Q: How does an antibody grip a site where an aromatic ring and aliphatic side chains lie among amides, hydroxyls and carboxylates? The target is a prophage protein from Bacillota, and the binder is an Fv.

Target sequence: MAYEVKLTIKGEEIPFKRTETPFFKDTTRALILQQHQVKMWGKKDGPTDEDLMNNEKDVANFASSFFNNQFTAKDFIDGAHSESTIAISKIIDECLGSSDPDDSDKTKSKK

Starting Fv: VH: QVQLVQSGAEVKKPGASVKVSCKAFGYTYNHLPIHWVRQAPGQGLEWVGWILPGKDKTNYAQKFQGRVTMTRDTSISTAYMELSRLRSDDTAVYYCARMDMVLMVFPIWGQGTMVTVSS VL: DIQMTQSPSSVSASVGDRVTIACRASESVRDVLNWYQQRPGKAPQLLIYANDTLFSGVPSRFSGSGSGTDFTLTINSLQPEDFATYYCQQMRKAPVTFGGGTKLEIK

A model of the two together, with the target as the first chain:
Amino acid sequence: MAYEVKLTIKGEEIPFKRTETPFFKDTTRALILQQHQVKMWGKKDGPTDEDLMNNEKDVANFASSFFNNQFTAKDFIDGAHSESTIAISKIIDECLGSSDPDDSDKTKSKK
Amino acid sequence: QVQLVQSGAEVKKPGASVKVSCKAFGYTYNHLPIHWVRQAPGQGLEWVGWILPGKDKTNYAQKFQGRVTMTRDTSISTAYMELSRLRSDDTAVYYCARMDMVLMVFPIWGQGTMVTVSS
Amino acid sequence: DIQMTQSPSSVSASVGDRVTIACRASESVRDVLNWYQQRPGKAPQLLIYANDTLFSGVPSRFSGSGSGTDFTLTINSLQPEDFATYYCQQMRKAPVTFGGGTKLEIK
């Protein structure tokens, strides 16, 4: 249930936590992030260096917002390790899986 | 967590079409980019194309242009790949794989669908 | 299209051996270079992404190195479960391309 990401800040490894499941705003942010990534990757010659840097910033901004601004995007960029990035990837997946799959979809099928 | 389960093996004649399904389980997951990758017997992995969520934008490898169509049905969390005008060298296992756009990898693959094209 | 050339195509080795597998891209893929393991009759499984980062649950005997166009997968102290085929893959741009594979066989 709880979400956690660890960052190294000024030489100290600090865990940051959130207990609430994703809100609608988290899904919206994840969708926007995905759309930017799709556009970037879909370029004829692939992402530019600027695109890759912007993607890093976009992922970091998503992380900061999801954890209620307990850390900044810069804190994430400077202090995230591979496990931190994997944790954010899983959180993005959860946000995208919990959203309504279609625009104004009114599918009432109970599962 | 997320699993991709594909439809069963198919045997087809040259000139026919095949449609392979790939259903996502674990979450109601309708926004993942899905890629299709095939592997002829004893051969390496070959990318066929991808379908993106939302407007179902597709991108196909050049050799499949005009013969492949990728679609999805979000109400049942299922992606499809249809390959037409089959020939014997289309005999392969066809995998679906989800793309992780943060990590830029395929962390999750379907089990594969064997498609055999023979006279 | 970015061509991925993998060598050797096969290697015979014993449990406990160290094996290296090379992968070369026809143009820079930066660090967007991934390694997969495929056991007979199974789908590929992710080992390493971003050149040198181990995926979750992958044993530390696997390692990746390299840059730009030249990459290496190293397996230290081979275990019985490591006898499989290994593929490199670039995801820098579409079309996604794989190396030809390296089959690792028991000696």
């Amino acid at each position: 249930m709880a979400y956690e990401v660890k960052l190294t800040i000024k030489g100290e490894e600090i865990p940051f936590k959130r207990t609430e499941t994703p809100f609608f705003k988290d899904t919206t942010r994840a969708l926007i992030l995905q759309q930017h990534q799709v556009k970037m990757w879909g370029k004829k010659d692939g992402p530019t260096d600027e695109d890759l840097m912007n993607n890093e910033k976009d992922v970091a901004n998503f992380a900061s917002s999801f954890f209620n601004n307990q850390f900044t995007a810069k804190d994430f960029i400077d202090g995230a390790h591979s496990e931190s990035t994997i944790a954010i990837s899983k959180i993005i997946d959860e946000c995208l899986g919990s959203s309504d799959p279609d625009d104004s979809d009114k599918t009432k099928s109970k599962k | 967590q997320v699993q991709l389960v594909q439809s069963g093996a198919e045997v087809k004649k040259p000139g026919a079409s095949v449609k392979v399904s790939c259903k996502a389980f674990g979450y109601t997951y309708n926004h993942l980019p899905i890629h299709w990758v095939r592997q002829a017997p004893g051969q390496g992995l070959e990318w066929v194309g991808w379908i993106l969520p939302g407007k179902d934008k597709t991108n196909y490898a050049q050799k499949f242009q005009g013969r492949v169509t990728m679609t999805r049905d979000t109400s049942i969390s299922t992606a499809y790949m249809e390959l037409s005008r089959l020939r014997s060298d289309d005999t392969a296992v066809y995998y679906c794989a989800r793309m992780d756009m943060v990590l830029m990898v395929f962390p999750i693959w379907g089990q594969g669908t064997m498609v055999t094209v023979s006279s | 299209d970015i061509q991925m050339t993998q060598s050797p195509s096969s290697v015979s080795a014993s449990v406990g051996d160290r094996v290296t597998i090379a992968c070369r891209a026809s143009e820079s893929v930066r660090d967007v270079l991934n390694w997969y393991q495929q056991r007979p009759g199974k789908a590929p499984q992710l080992l390493i992404y971003a050149n040198d980062t181990l995926f979750s649950g992958v044993p530390s005997r696997f390692s990746g190195s390299g840059s730009g166009t030249d990459f290496t997968l190293t397996i230290n102290s081979l275990q019985p479960e490591d006898f499989a085929t290994y593929y490199c893959q670039q995801m820098r741009k579409a079309p996604v391309t794989f190396g030809g594979g390296t089959k690792l066989e028991i000696k």

A: It has to cover greasy surface while giving partners to the polar groups it buries. Initially, CDR-H3 lies against helices bearing target Q37, W41 and S89, while CDR-L3 reaches the loop around target D45. All structures and outcomes here are computed predictions, untested by experiment. Binder residues carry VH or VL, and numbering runs sequentially along each chain.

Q: The first trial makes VH L52F and VH M101Q. Does this variant retain less affinity than the parent sequence, meaning the best design so far?

A: Yes, it is predicted to retain less, so both mutations are dropped. In CDR-H2, VH F52 meets target V38 as leucine did. In CDR-H3, VH Q101 keeps its backbone hydrogen bond to target Q37 but trades target V38 for I92. The pose shifts, and VH Y29 leaves target L96 and G97. An amide may suit this spot less than methionine, though either mutation could be responsible.

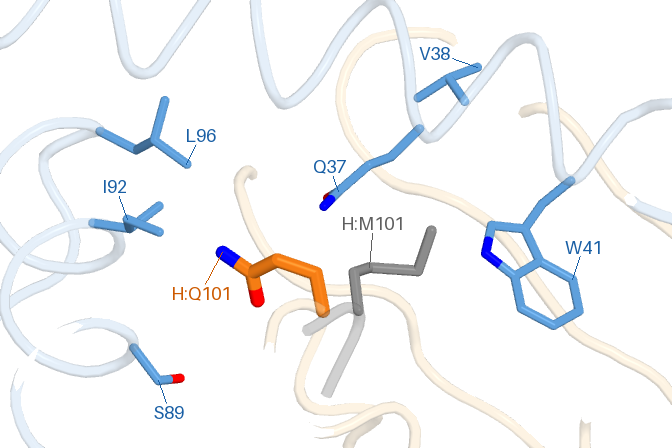
VH M101Q, with the old side chain gray, the new one orange, and target residues including Q37, V38 and I92 blue. Throughout, dashed lines are the polar contacts of just the one model drawn; only those that persist from model to model count as bonds in the text.

Q: How would VH P33N with VH W50T change the interaction?

A: It likely wouldn't, by prediction, and the parent sequence stays. VH P33 only grazes target Q34, while VH W50 rests against target W41. Neither replacement makes a steady contact, which suggests that this aromatic pairing is dispensable.

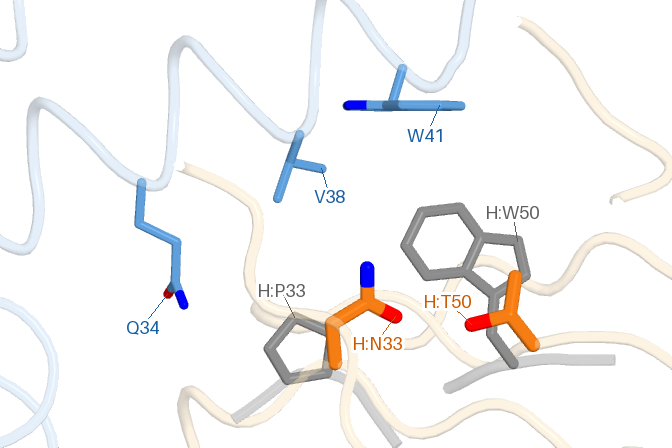
VH W50T and VH P33N near target Q34, V38 and W41.

Q: Imagine the parent sequence with only VH L32H and VL R92I. How does its affinity compare?

A: Predicted affinity is comparable, so neither is kept. In CDR-H1, histidine turns a faint contact with target D93 into a hydrogen bond. In CDR-L3, isoleucine cannot reproduce arginine's hydrogen bond to the target P47 backbone. Gain and loss may cancel, or both may be small.

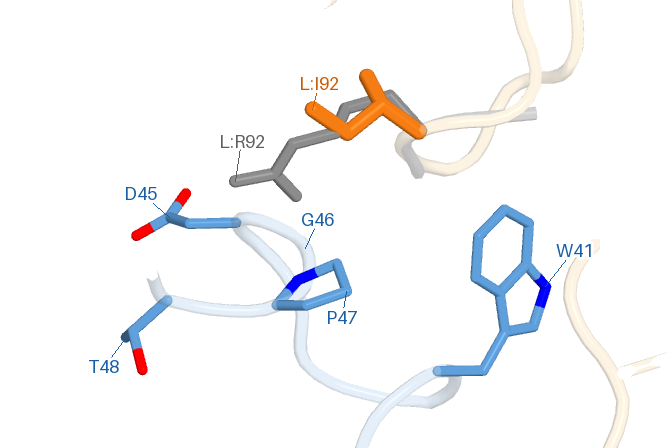
VL R92I beside target W41, G46 and P47.

Q: In which direction do VH V102T and VL A94M push binding?

A: Far upward in the prediction, and this becomes the parent sequence. VH V102 lay against target V59 and S89. Threonine, similar in shape, keeps the V59 contact and hydrogen-bonds to target Q37, plausibly satisfying an amide within the interface. VL M94 retains alanine's contact with target W41, reaches D45 and G46, and forms a backbone-to-backbone hydrogen bond with D45. The gain comes despite VH M101 losing its bond to target Q37, and it belongs to the pair of mutations.

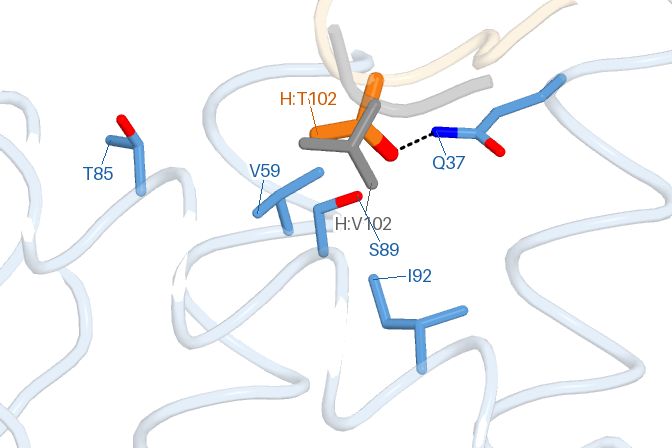
VH V102T among target Q37, V59 and S89.

Q: Does a variant with VH P33F and VL F55Y retain less affinity than this parent sequence?

A: No, it is predicted to hold more, and both carry forward. VH P33 had no steady contact, whereas phenylalanine covers target V38, W41 and G42, a nonpolar patch suited to a ring. In CDR-L2, VL Y55 settles against target I86, which phenylalanine only brushed. The pose shifts, adding hydrogen bonds from VH N59 to the target K44 backbone and from the VH M101 backbone to target W41, so some benefit may be indirect.

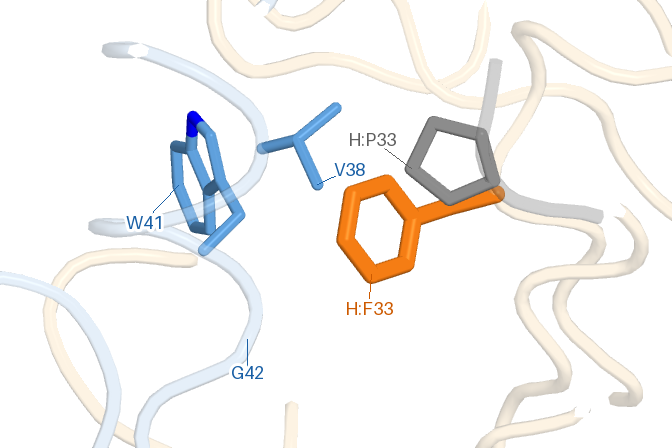
VH P33F with target V38, W41 and G42.

Q: How would VH Y29F and VH H31Y alter the interaction?

A: Modelled binding is about the same, and neither is adopted. VH position 29 has no steady contact with either ring. VH Y31 stays against target Q34 but loses histidine's hydrogen bond, which appears expendable, although the pose also moves.

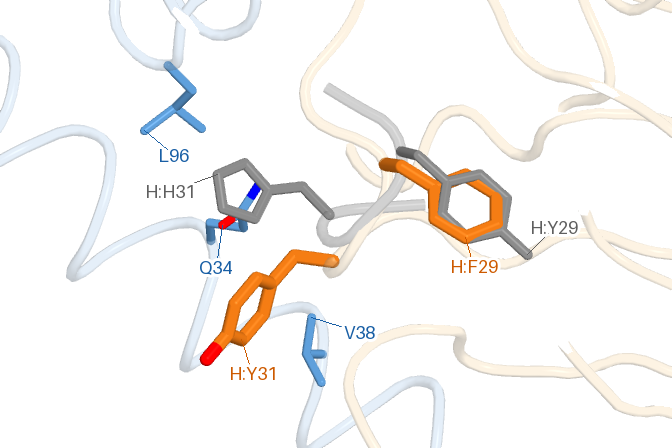
VH H31Y and VH Y29F near target Q34, V38 and L96.

Q: Imagine VH G26Y together with VH T102L. How does affinity compare?

A: It is predicted to be lower, so the parent sequence stands. VH Y26, like glycine, only skims target S98. VH L102 touches target V59, T85 and S89 but gives up the hydrogen bond to Q37. Extra nonpolar contact may be poor compensation for leaving that amide without its partner.

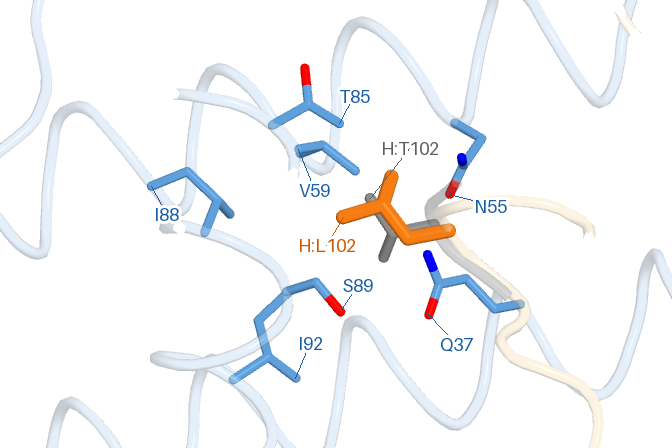
VH T102L among target Q37, V59, T85 and S89.

Q: Which way do VH T28N and VL R92K push binding?

A: Nowhere, as computed, and both are set aside. VH T28 hydrogen-bonds to the backbone of target L96 and G97, while asparagine makes a backbone bond with target S98 instead. VL K92 loses arginine's bond to target P47 but preserves the salt bridge with D49 and the contact with L52, so lysine seems an adequate substitute.

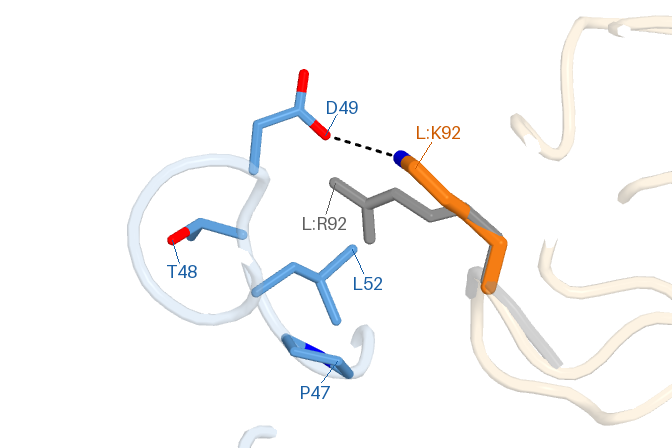
VL R92K beside target P47, D49 and L52.

Q: Does the variant with VH K57D and VH M104G retain less affinity?

A: No, its predicted affinity is about the same, and the parent sequence remains. VH D57 loses lysine's hydrogen bond to the target G42 backbone. VH G104 gives up most of methionine's contact with target W41 and L52, and neighbouring VH L103 leaves target T85, I86 and S89. Other residues pick up I86 and S89, but the contacts don't readily explain such tolerance.

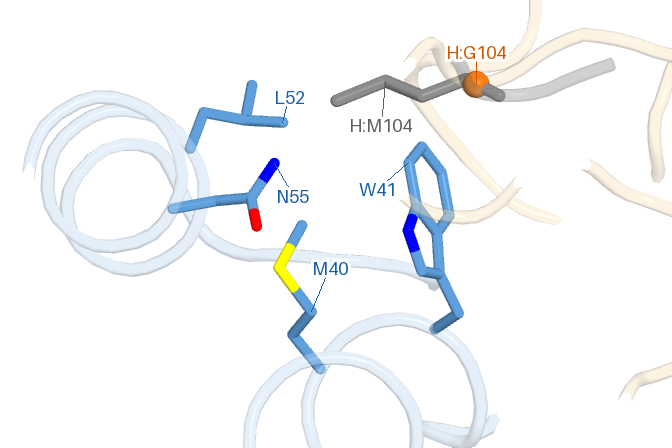
VH M104G near target W41 and L52.

Q: How would VH M101A with VL R92S change the interaction?

A: They are predicted to weaken it and are discarded. VH A101 keeps the backbone bond to target W41 and still touches Q37, but loses methionine's packing against V38 and W41. VL S92 forfeits the salt bridge to target D49, the bond to P47 and the contact with L52. Either shortening could explain the decline.

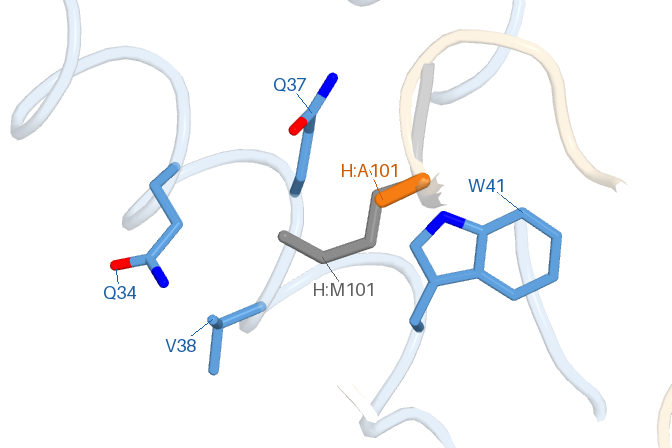
VH M101A with target Q37, V38 and W41.

Q: Imagine a version differing only by VL Y49Q and VL M94V. What of its affinity?

A: Roughly unchanged in the prediction, so neither is retained. At framework position VL 49, glutamine loses tyrosine's hydrogen bonds to target S82 and T85 and its contact with I86. VL V94 no longer reaches target W41 but keeps the backbone bond with D45, an interaction that evidently doesn't require methionine.

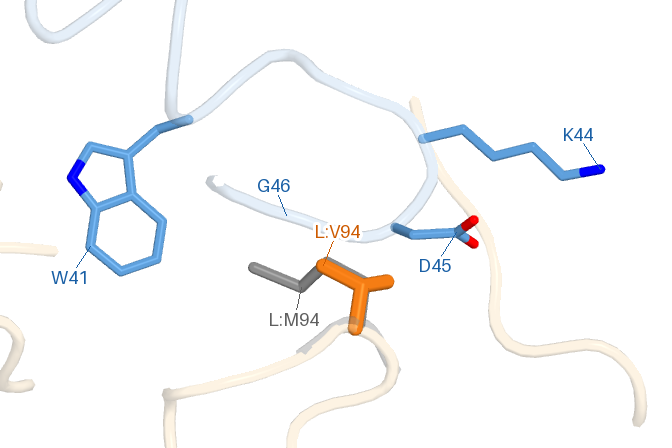
VL M94V beside target W41 and D45.

Q: In which direction do VH H31Y and VH M104S move binding?

A: Computed binding stays put, as does the parent sequence. Tyrosine again loses the hydrogen bond to target Q34. VH S104 still touches target W41 but not L52, further suggesting that this position can do without a long side chain.

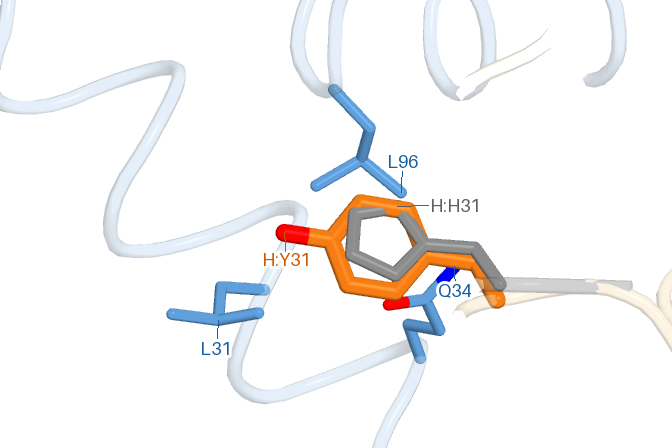
VH H31Y near target L31, Q34 and L96.

Q: Does a trial of VH T102V with VL R92K leave less affinity?

A: Yes, less is predicted, and both are rejected. VH V102 meets target V59 and S89 but cannot hydrogen-bond to Q37. VL K92 keeps only the salt bridge to target D49. The pose shifts, and VH M101 loses its backbone bond to target W41. Since VL R92K was tolerated earlier, the missing hydroxyl is the likelier cause.

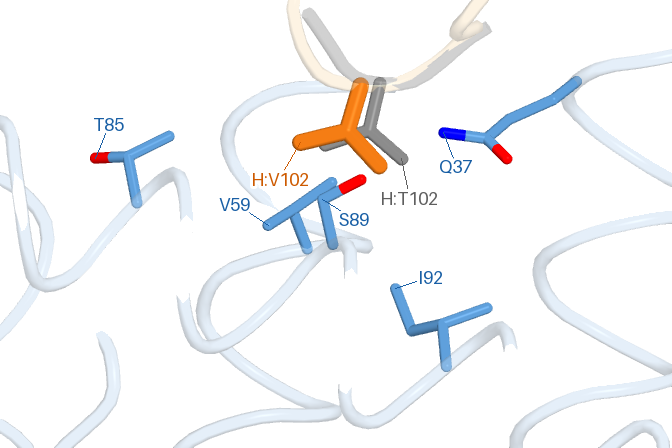
VH T102V among target Q37, V59 and S89.

Q: How would VH M101K with VL R92K affect the interaction?

A: They are expected to weaken it, so the parent sequence holds. VH K101 preserves methionine's contacts with target Q37, V38 and W41, but may pay for placing a charge against largely nonpolar surface. That is uncertain, because VL K92 loses the bond to target P47, and VL R30 loses its salt bridge to target D49.

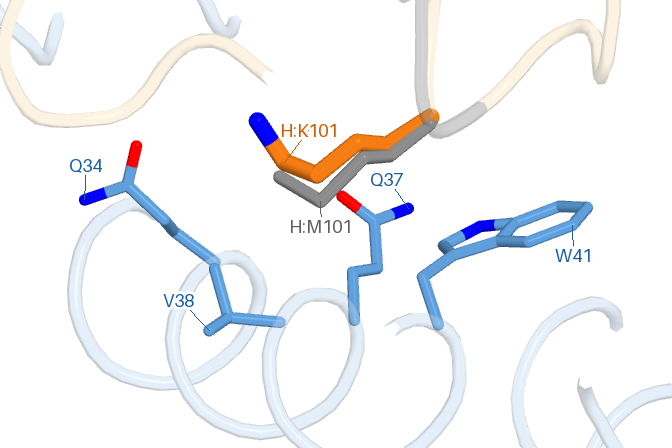
VH M101K with target Q37, V38 and W41.

Q: Imagine VL T53Q and VL Y55L together. How does affinity compare?

A: Predicted affinity is comparable, and neither is taken up. VL Q53 keeps threonine's contact with target S82 and adds a hydrogen bond to its backbone, while VL L55 largely withdraws from target I86. This hints that VH P33F mattered more than VL F55Y in their shared trial, unless the new bond masks a loss.

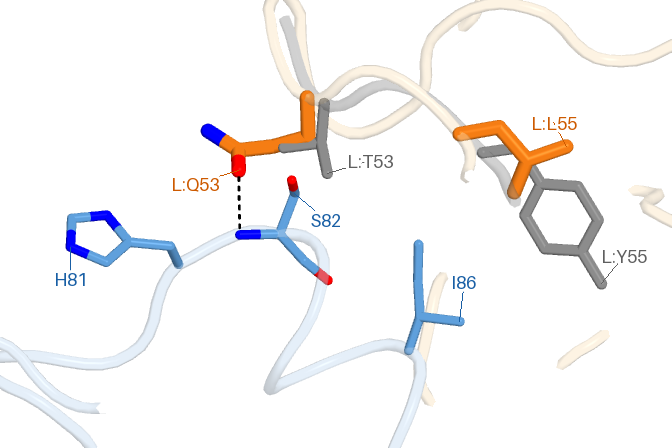
VL T53Q and VL Y55L near target H81, S82 and I86.

Q: Which design is best overall?

A: The one carrying VH P33F, VH V102T, VL F55Y and VL A94M. It is predicted to bind far better than the start, with a confidently modelled interface.

Final Fv: VH: QVQLVQSGAEVKKPGASVKVSCKAFGYTYNHLFIHWVRQAPGQGLEWVGWILPGKDKTNYAQKFQGRVTMTRDTSISTAYMELSRLRSDDTAVYYCARMDMTLMVFPIWGQGTMVTVSS VL: DIQMTQSPSSVSASVGDRVTIACRASESVRDVLNWYQQRPGKAPQLLIYANDTLYSGVPSRFSGSGSGTDFTLTINSLQPEDFATYYCQQMRKMPVTFGGGTKLEIK

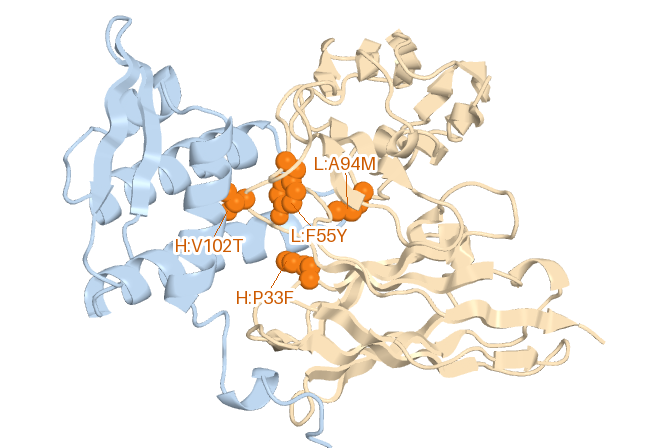
The final complex, with the target pale blue, the binder pale orange and the side chains that differ from the start as orange spheres.

Q: What does this target want from a binder?

A: The predictions favor a small hydroxyl-bearing residue at VH 102 to partner target Q37, with an aromatic ring at VH 33 and a long nonpolar side chain at VH 101 over target V38 and W41. They also favor a positive charge at VL 92 near target D49, and a residue at VL 94, methionine or valine, that supports backbone pairing with target D45. Because mutations came in pairs, these assignments are inferences.

VH 31, VH 104, VL 49 and VL 55 appear more forgiving. The predictions argue against purely aliphatic residues at VH 102, even those that make more contact, and against short, polar or charged replacements at VH 101.